# Fitting a nanobody to the strands and loops of a Pseudomonas PAAR protein

An exposed strand poses two chemical problems for a binder: its backbone needs precisely aligned hydrogen-bond partners, and its nonpolar side chains need cover from water. This site on a PAAR motif family protein from Pseudomonas combined such strands with glutamine-rich loops. All structures and binding effects described here were inferred by computation, not observed in experiments.

Target sequence: MTRNDQPAKPEAIYRLATQGSRTRKGGVIRQASAPLTIMLDDGQIVRVAQTGDDAEYPDGSRAHIISGAGTQGQLQEQAVALVGSALSNGDEIIDTPQNTALISKRQGVPMADDFLTSVG

Starting nanobody: QVQLQESGGGLVQAGGSLRLSCAASERTSSIFYMGWFRQGPGKEREFAAAIITRIDITYYADSVKGRFTISRDNDKNTVYLQMNSLKPDDTAVYYCAASKNTYDIQLNNEKEYDYWGQGTQVTVSS

This is the structural model for those sequences.
């Protein structure tokens, strides 16, 4: 009850998107602006992405991140982006170069209503 | 201003588990992130795990990833470190730390933490 050798598994895991994250339609987040950085296994430091940051495509076009962690991931004015965040062109972030920084959905604790919903 | 009180340390056999608690004297809305650092015998203090207190963004040192879980209970102004599969190398004084800084956050950098508890001893016997 109060002592449990095995913590409950989280209901879901959402990995933070960063510089270097990739989208389903071939975009890449080249510049990211959240006030949080992560050191990768090779020692490279990458910045966490947030709503409003752009994906860049091979044809030179851009789309911006329109959904993220909502108020649950708002570090300053914008919310951090996640694997699963939508882009303004209908694309979606599908990968991230890091696996240590994450948001967990806990059993019995609902995510905020604005979690992974599009911002205007 | 922020006072941090660790608890839950003790002696445990290798392979066992402990849960550390860190209670903060101020409401969690005034603390932006909290973390755990540890200092083993004859070693420098090192980062273990951190969490942003308003949201569940967590970060783990490679040496504890998969074995330790950080969590929070905002109603109690408390952060927890669940430590499983403990090894003798986990023997250390574990310090809770907190920061109100919201700019250019690097959760594993001890210089970013302004408030520190006094530490709780964890000893893992072989």
């Amino acid at each position: 009850m109060t002592r449990n050798d095995q913590p409950a598994k989280p209901e879901a895991i959402y990995r933070l998107a960063t510089q270097g994250s990739r989208t389903r339609k071939g975009g890449v987040i080249r510049q990211a602006s959240a006030p949080l950085t992560i050191m990768l296994d090779d020692g490279q430091i990458v910045r966490v992405a947030q709503t409003g940051d752009d994906a860049e495509y091979p044809d030179g076009s851009r789309a911006h991140i329109i959904s993220g962690a909502g108020t649950q991931g708002q570090l300053q004015e914008q919310a951090v982006a996640l694997v699963g965040s939508a882009l303004s062109n209908g694309d979606e972030i599908i990968d991230t170069p890091q696996n240590t920084a994450l948001i967990s959905k806990r059993q019995g604790v609902p995510m905020a209503d604005d979690f992974l919903t599009s911002v205007g | 201003q922020v006072q941090l009180q660790e608890s839950g340390g003790g002696l445990v056999q290798a392979g066992g588990s402990l849960r550390l608690s860190c209670a903060a004297s101020e409401r969690t809305s005034s603390i932006f992130y909290m973390g755990w650092f540890r200092q083993g015998p004859g070693k420098e203090r090192e980062f273990a795990a951190a969490i942003i207190t308003r949201i569940d963004i967590t970060y783990y040192a490679d040496s504890v990833k998969g074995r330790f879980t950080i969590s929070r209970d905002n109603d109690k102004n408390t952060v927890y470190l669940q430590m499983n599969s403990l090894k003798p190398d986990d023997t250390a004084v574990y310090y809770c730390a907190a920061s109100k800084n919201t700019y250019d956050i690097q959760l594993n950098n001890e210089k970013e933490y302004d408030y520190w508890g006094q530490g709780t001893q964890v000893t893992v016997s072989s």

Residues are numbered sequentially along each chain, not by an antibody scheme, and belong to the nanobody unless assigned to the target.

In the starting model, the CDR2 loop laid Ile57 against target Leu16, Val80 and Ile103, while Thr58 paired backbones with target Leu102. In CDR3, Ile105 covered target Leu36, and Asp104 formed a salt bridge with target Arg47. Each variant was built from and compared with the working design, the best so far.

## Ile55 to Trp, Asp56 to Tyr, Tyr103 to Lys

These three mutations scored about level with the starting nanobody and were set aside. Trp55 kept isoleucine's contacts and added target Thr71 and Gln74, while Tyr56 settled against target Ser104 and Arg106. Ile52, Ile57 and Thr102 each lost a contact, perhaps offsetting those gains.

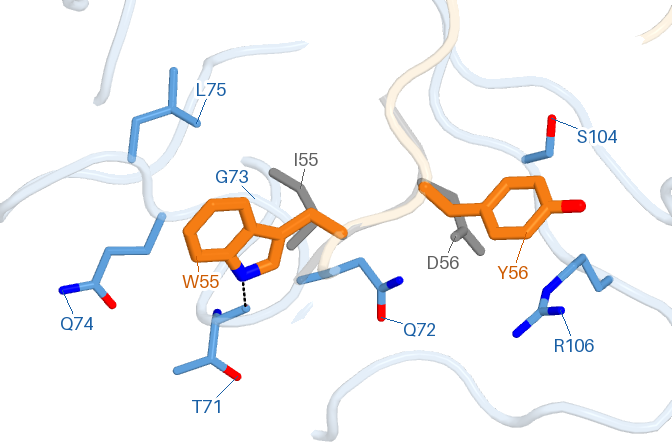
Ile55 to Trp and Asp56 to Tyr near target Thr71 through Leu75, Ser104 and Arg106, with old side chains gray, new ones orange and target residues blue. Here and below, any dashes link polar atoms that lie close in one sampled model; the description keeps to bonds found in a majority of the models.

## Ile55 to Phe, Ile57 to Gln, Asp104 to Gly

This variant was predicted to bind far more weakly. It could not be placed reliably on the target, so its contacts were unknown. Putting a polar amide in Ile57's nonpolar patch and deleting the charge that met target Arg47 were both plausible costs.

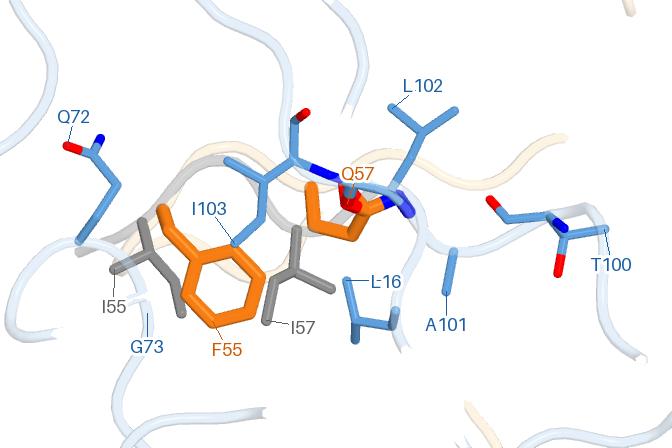
Ile57 to Gln and Ile55 to Phe, with target Leu16, Gln72 and Ile103.

## Arg54 to Ser, Ile55 to Tyr

The pair was computed to be roughly neutral and was not kept. Ser54 gave up arginine's hydrogen bond to the target Gln74 backbone, and Tyr55 touched target Gln74 in place of Leu75. New hydrogen bonds from Thr58 and Tyr60 may have compensated.

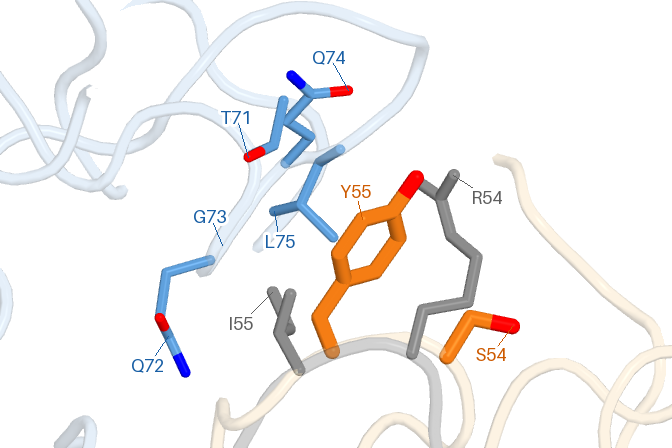
Ile55 to Tyr and Arg54 to Ser beside target Thr71 through Leu75.

## Asp56 to Tyr, Thr58 to Val

Predicted binding hardly moved with these mutations, and the working design stood. Tyr56, like aspartate, only grazed the target. Val58 preserved the backbone pairing with target Leu102 and added packing there, as suits a strand-favoring residue shaped like threonine.

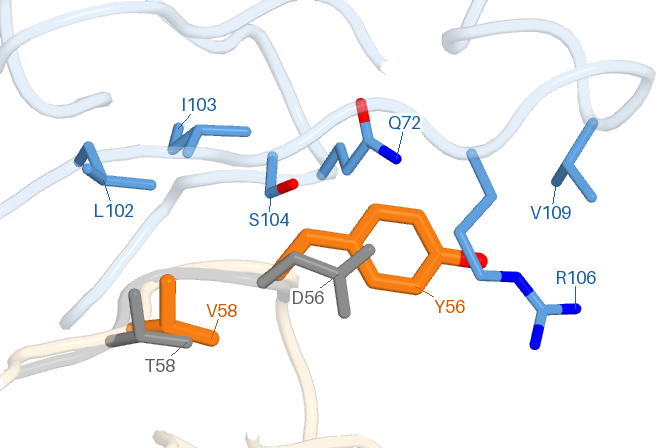
Asp56 to Tyr and Thr58 to Val near target Gln72, Leu102 and Ser104.

## Thr102 to Asp, Asn108 to Gln

This variant scored above the working design and replaced it. Asp102 retained the backbone hydrogen bond to target Gln76, and Gln108 brushed the target around Met39, where asparagine had made no lasting contact. Elsewhere, Tyr60 paired backbones with target Thr100, and Lys65 reached target Asn99. The Tyr60 bond had also appeared in neutral variants, so the contacts did not clearly explain the gain.

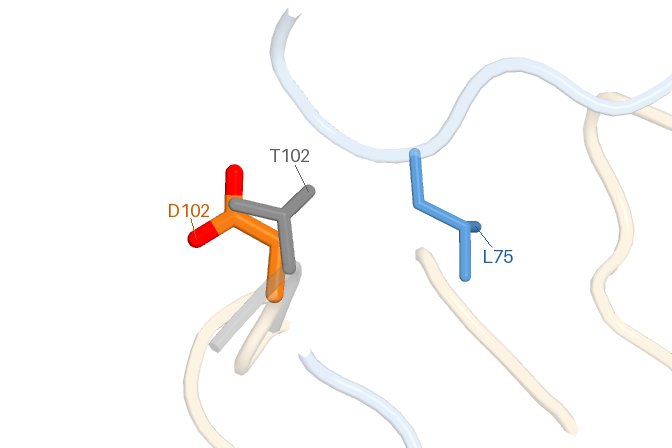
Thr102 to Asp, with target Leu75.

## Ile55 to Val

Valine at position 55 was predicted to bind more tightly and was carried forward. It still rested on target Gln72 and Gly73 but released target Leu75, which Ile57 now contacted. Asp56 gained a backbone pairing with target Gln72. Trimming one carbon probably let the neighbors settle closer, showing how a mutation can act through adjacent residues.

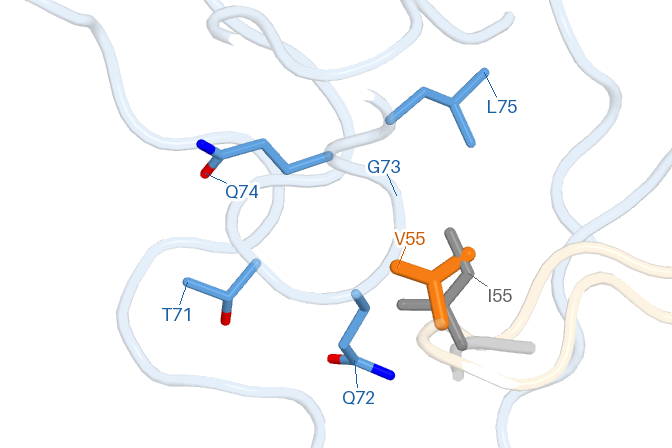
Ile55 to Val beside target Gln72, Gly73 and Leu75.

## Asp56 to Asn, Asp102 to Ser, Ile105 to Val

Together these were computed to be unfavorable. Asn56 lost aspartate's hydrogen bonds to target Gln72, and Ser102 lost the bond to target Gln76. Val105 reproduced isoleucine's contacts, which made the other two mutations the likelier causes.

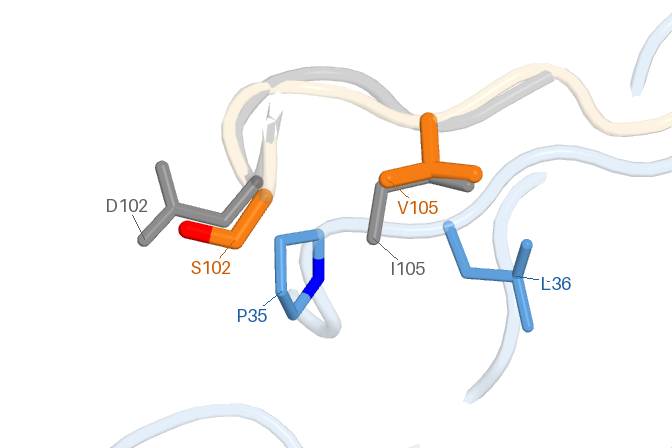
Ile105 to Val and Asp102 to Ser, with target Pro35 and Leu36.

## Ile57 to Leu, Tyr59 to Phe, Tyr103 to Leu

This variant was expected to be a stronger binder and became the working design. Leu57 kept isoleucine's partners, and position 103 remained peripheral. Without the hydroxyl, Phe59 lost a hydrogen bond to the target Met39 backbone, but its ring added target Leu36 to its contacts with target Ile38, Thr100 and Ala101.

Gln108 took over bonding to that backbone. This division of labor, with a ring on the nonpolar surface and an amide on the backbone, may have helped, although no mutation was tested alone.

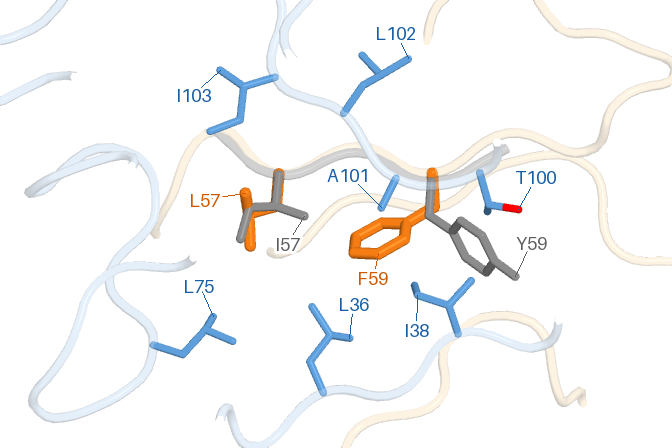
Ile57 to Leu and Tyr59 to Phe among target Leu36, Ile38, Leu75 and Ile103.

## Phe32 to Ile, Leu103 to Arg

The score was essentially unchanged by this pair, which was dropped. Phe32 had only skimmed target Leu75, and Leu103 target Pro35 and Gln76. Neither replacement held a contact, but there was apparently little to lose.

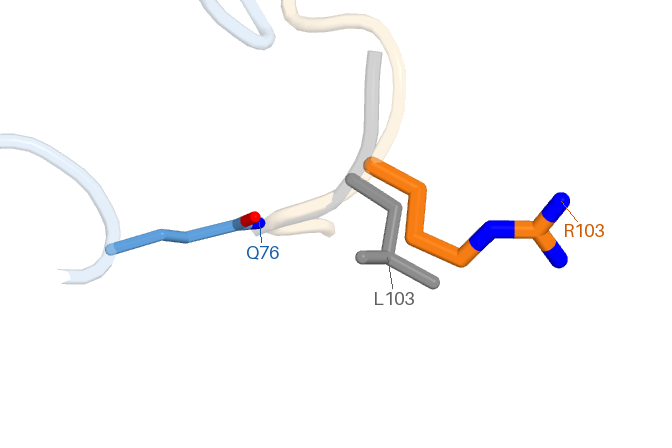
Leu103 to Arg, with target Gln76.

## Phe32 to Tyr, Val55 to Ile, Asp56 to Gly

This combination was inferior by the score. Tyr32 gained a hydrogen bond to the target Leu75 backbone, but Gly56 let go of target Gln72, and Leu57 lost target Gly73 and Leu75. Glycine's flexibility and the return of the bulkier isoleucine could each have unsettled CDR2.

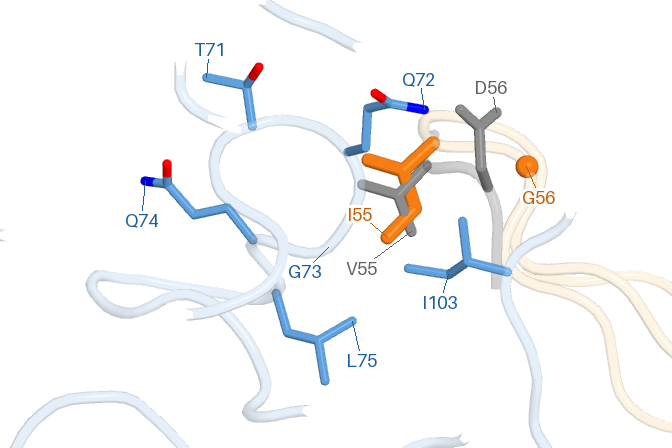
Val55 to Ile and Asp56 to Gly near target Gln72, Gly73 and Ile103.

## Val55 to Thr, Leu57 to Ile, Leu103 to Tyr

With these mutations, expected binding stayed about the same, and none was adopted. Thr55 held target Gly73 but not Gln72, Ile57 lost target Leu75, and Tyr103 stayed marginal. New hydrogen bonds from Asp62, Asp102 and Asp104 possibly balanced the reduced packing.

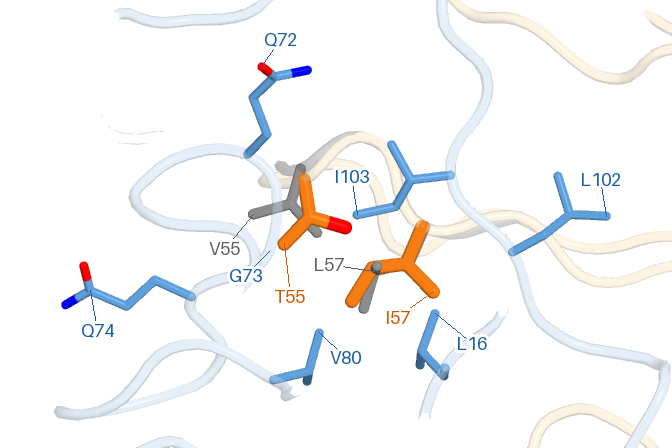
Leu57 to Ile and Val55 to Thr, with target Leu16, Gly73, Val80 and Ile103.

## Phe32 to Val, Asp56 to Arg

This variant scored on a par with the working design, which stayed in place. Val32 made no lasting contact. Despite reversing the charge and lying near target Arg106, Arg56 kept the backbone pairing with target Gln72 and leaned on target Ile103. Backbone placement therefore seemed more important here than charge.

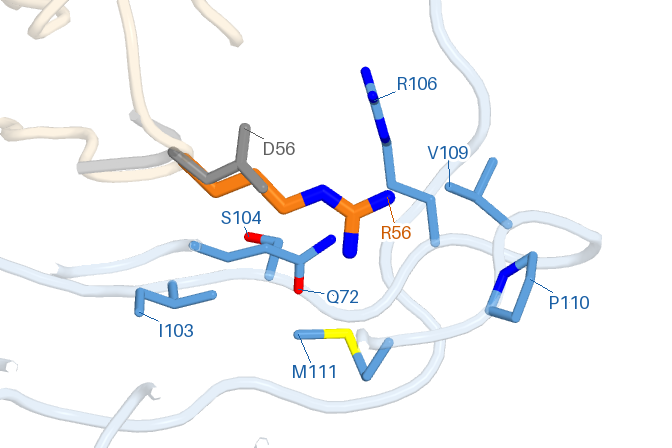
Asp56 to Arg near target Gln72, Ile103 and Arg106.

## Thr58 to Phe, Gln108 to Ile

These mutations scored far below the working design. Phe58 still paired backbones with target Leu102, and Ile108 still touched target Met39, but both side-chain hydrogen bonds to the target backbone disappeared. Because Val58 had been tolerated in an earlier design, phenylalanine's bulk or the missing Gln108 amide seemed likelier causes than the missing hydroxyl.

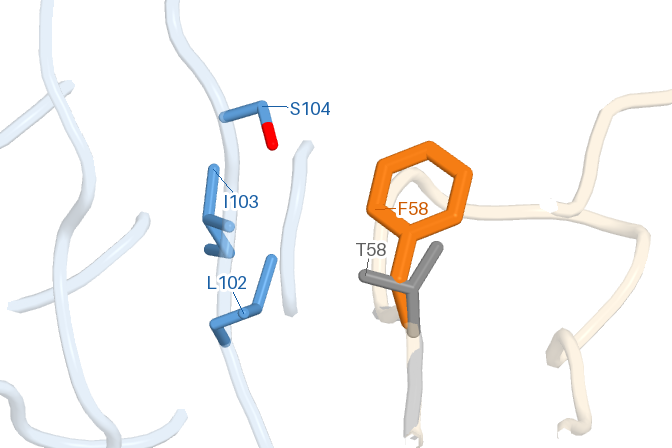
Thr58 to Phe beside target Leu102, Ile103 and Ser104.

## Phe59 to Pro

Proline at position 59 was computed to be strongly unfavorable on its own. It reached target Thr100 and Ala101 but no longer target Leu36 or Ile38, and Asp56 and Leu57 also lost packing. Besides removing the aromatic surface, proline restricts the backbone and may have distorted the segment.

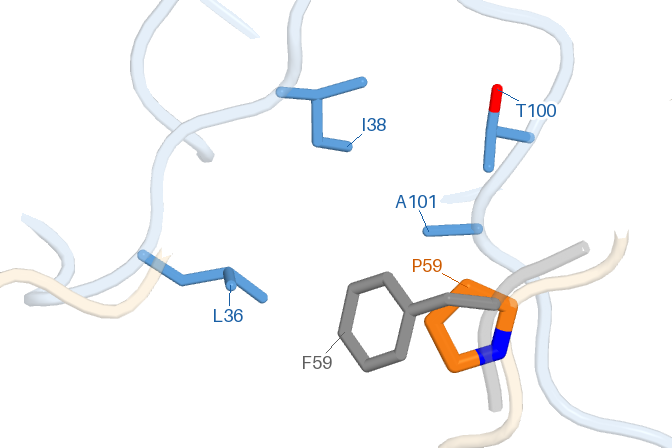
Phe59 to Pro, with target Leu36, Ile38, Thr100 and Ala101.

## Phe59 to Val, Gln108 to Gly

A much weaker binder was expected from this pair. Val59 retained only target Ala101, Gly108 lost target Met39 and Thr100, and Asp56 detached from target Gln72. Valine suits strands, so the result was consistent with a need for size at position 59, though Gly108 may have shared the cost.

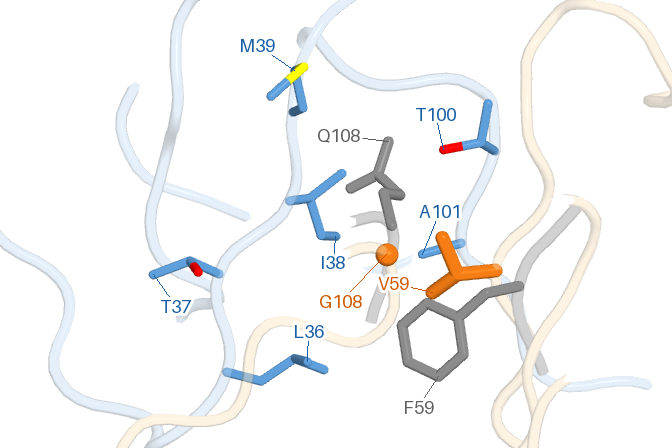
Phe59 to Val and Gln108 to Gly near target Leu36 through Met39, Thr100 and Ala101.

## Phe59 to Tyr, Ile105 to Asn

By the score, this variant was greatly inferior. Tyr59 regained its bond to the target Met39 backbone, and Asn105 kept the backbone pairing with target Pro35 and Thr37, but both lost target Leu36. Asp56 also traded target Gln72 for a salt bridge with target Arg106. Since tyrosine had served in earlier working designs, the polar Asn105 was the more probable liability.

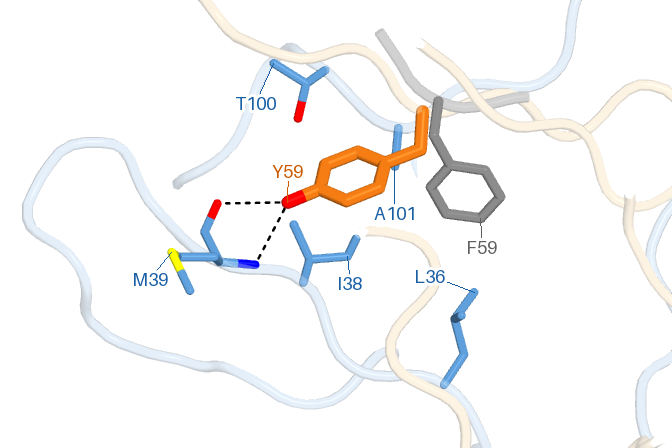
Phe59 to Tyr, with target Leu36, Ile38 and Met39.

## The final design

The best design overall carried Ile55 to Val, Ile57 to Leu, Tyr59 to Phe, Thr102 to Asp, Tyr103 to Leu and Asn108 to Gln. It scored far above the starting nanobody, and its interface was modelled with confidence.

Final sequence: QVQLQESGGGLVQAGGSLRLSCAASERTSSIFYMGWFRQGPGKEREFAAAIITRVDLTFYADSVKGRFTISRDNDKNTVYLQMNSLKPDDTAVYYCAASKNDLDIQLQNEKEYDYWGQGTQVTVSS

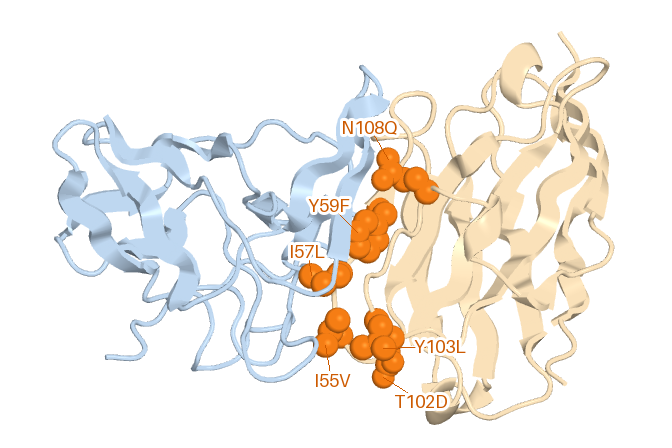
The final complex, with the target pale blue, the nanobody pale orange and the mutated side chains as orange spheres.

## What this target wants from a binder

The predictions favored backbone pairing along two stretches: nanobody positions 56, 58 and 60 with target Gln72, Leu102 and Thr100, and position 105 with target Pro35 and Thr37.

Around these bonds they favored nonpolar side chains of fitting size: compact valine at 55, leucine or isoleucine at 57, phenylalanine at 59 over target Leu36 and Ile38, and isoleucine at 105. Polar support in the best model came from Thr58 and Gln108 bonding to the target backbone, and from Asp104 facing target Arg47. Positions 32 and 103 appeared permissive.

The predictions argued against proline at 59. On the less direct evidence of combined mutations, they also disfavored valine at 59, polar residues at 57 or 105, a bulky ring at 58, removal of Asp104 or Gln108, and changes that broke the backbone pairing at 56.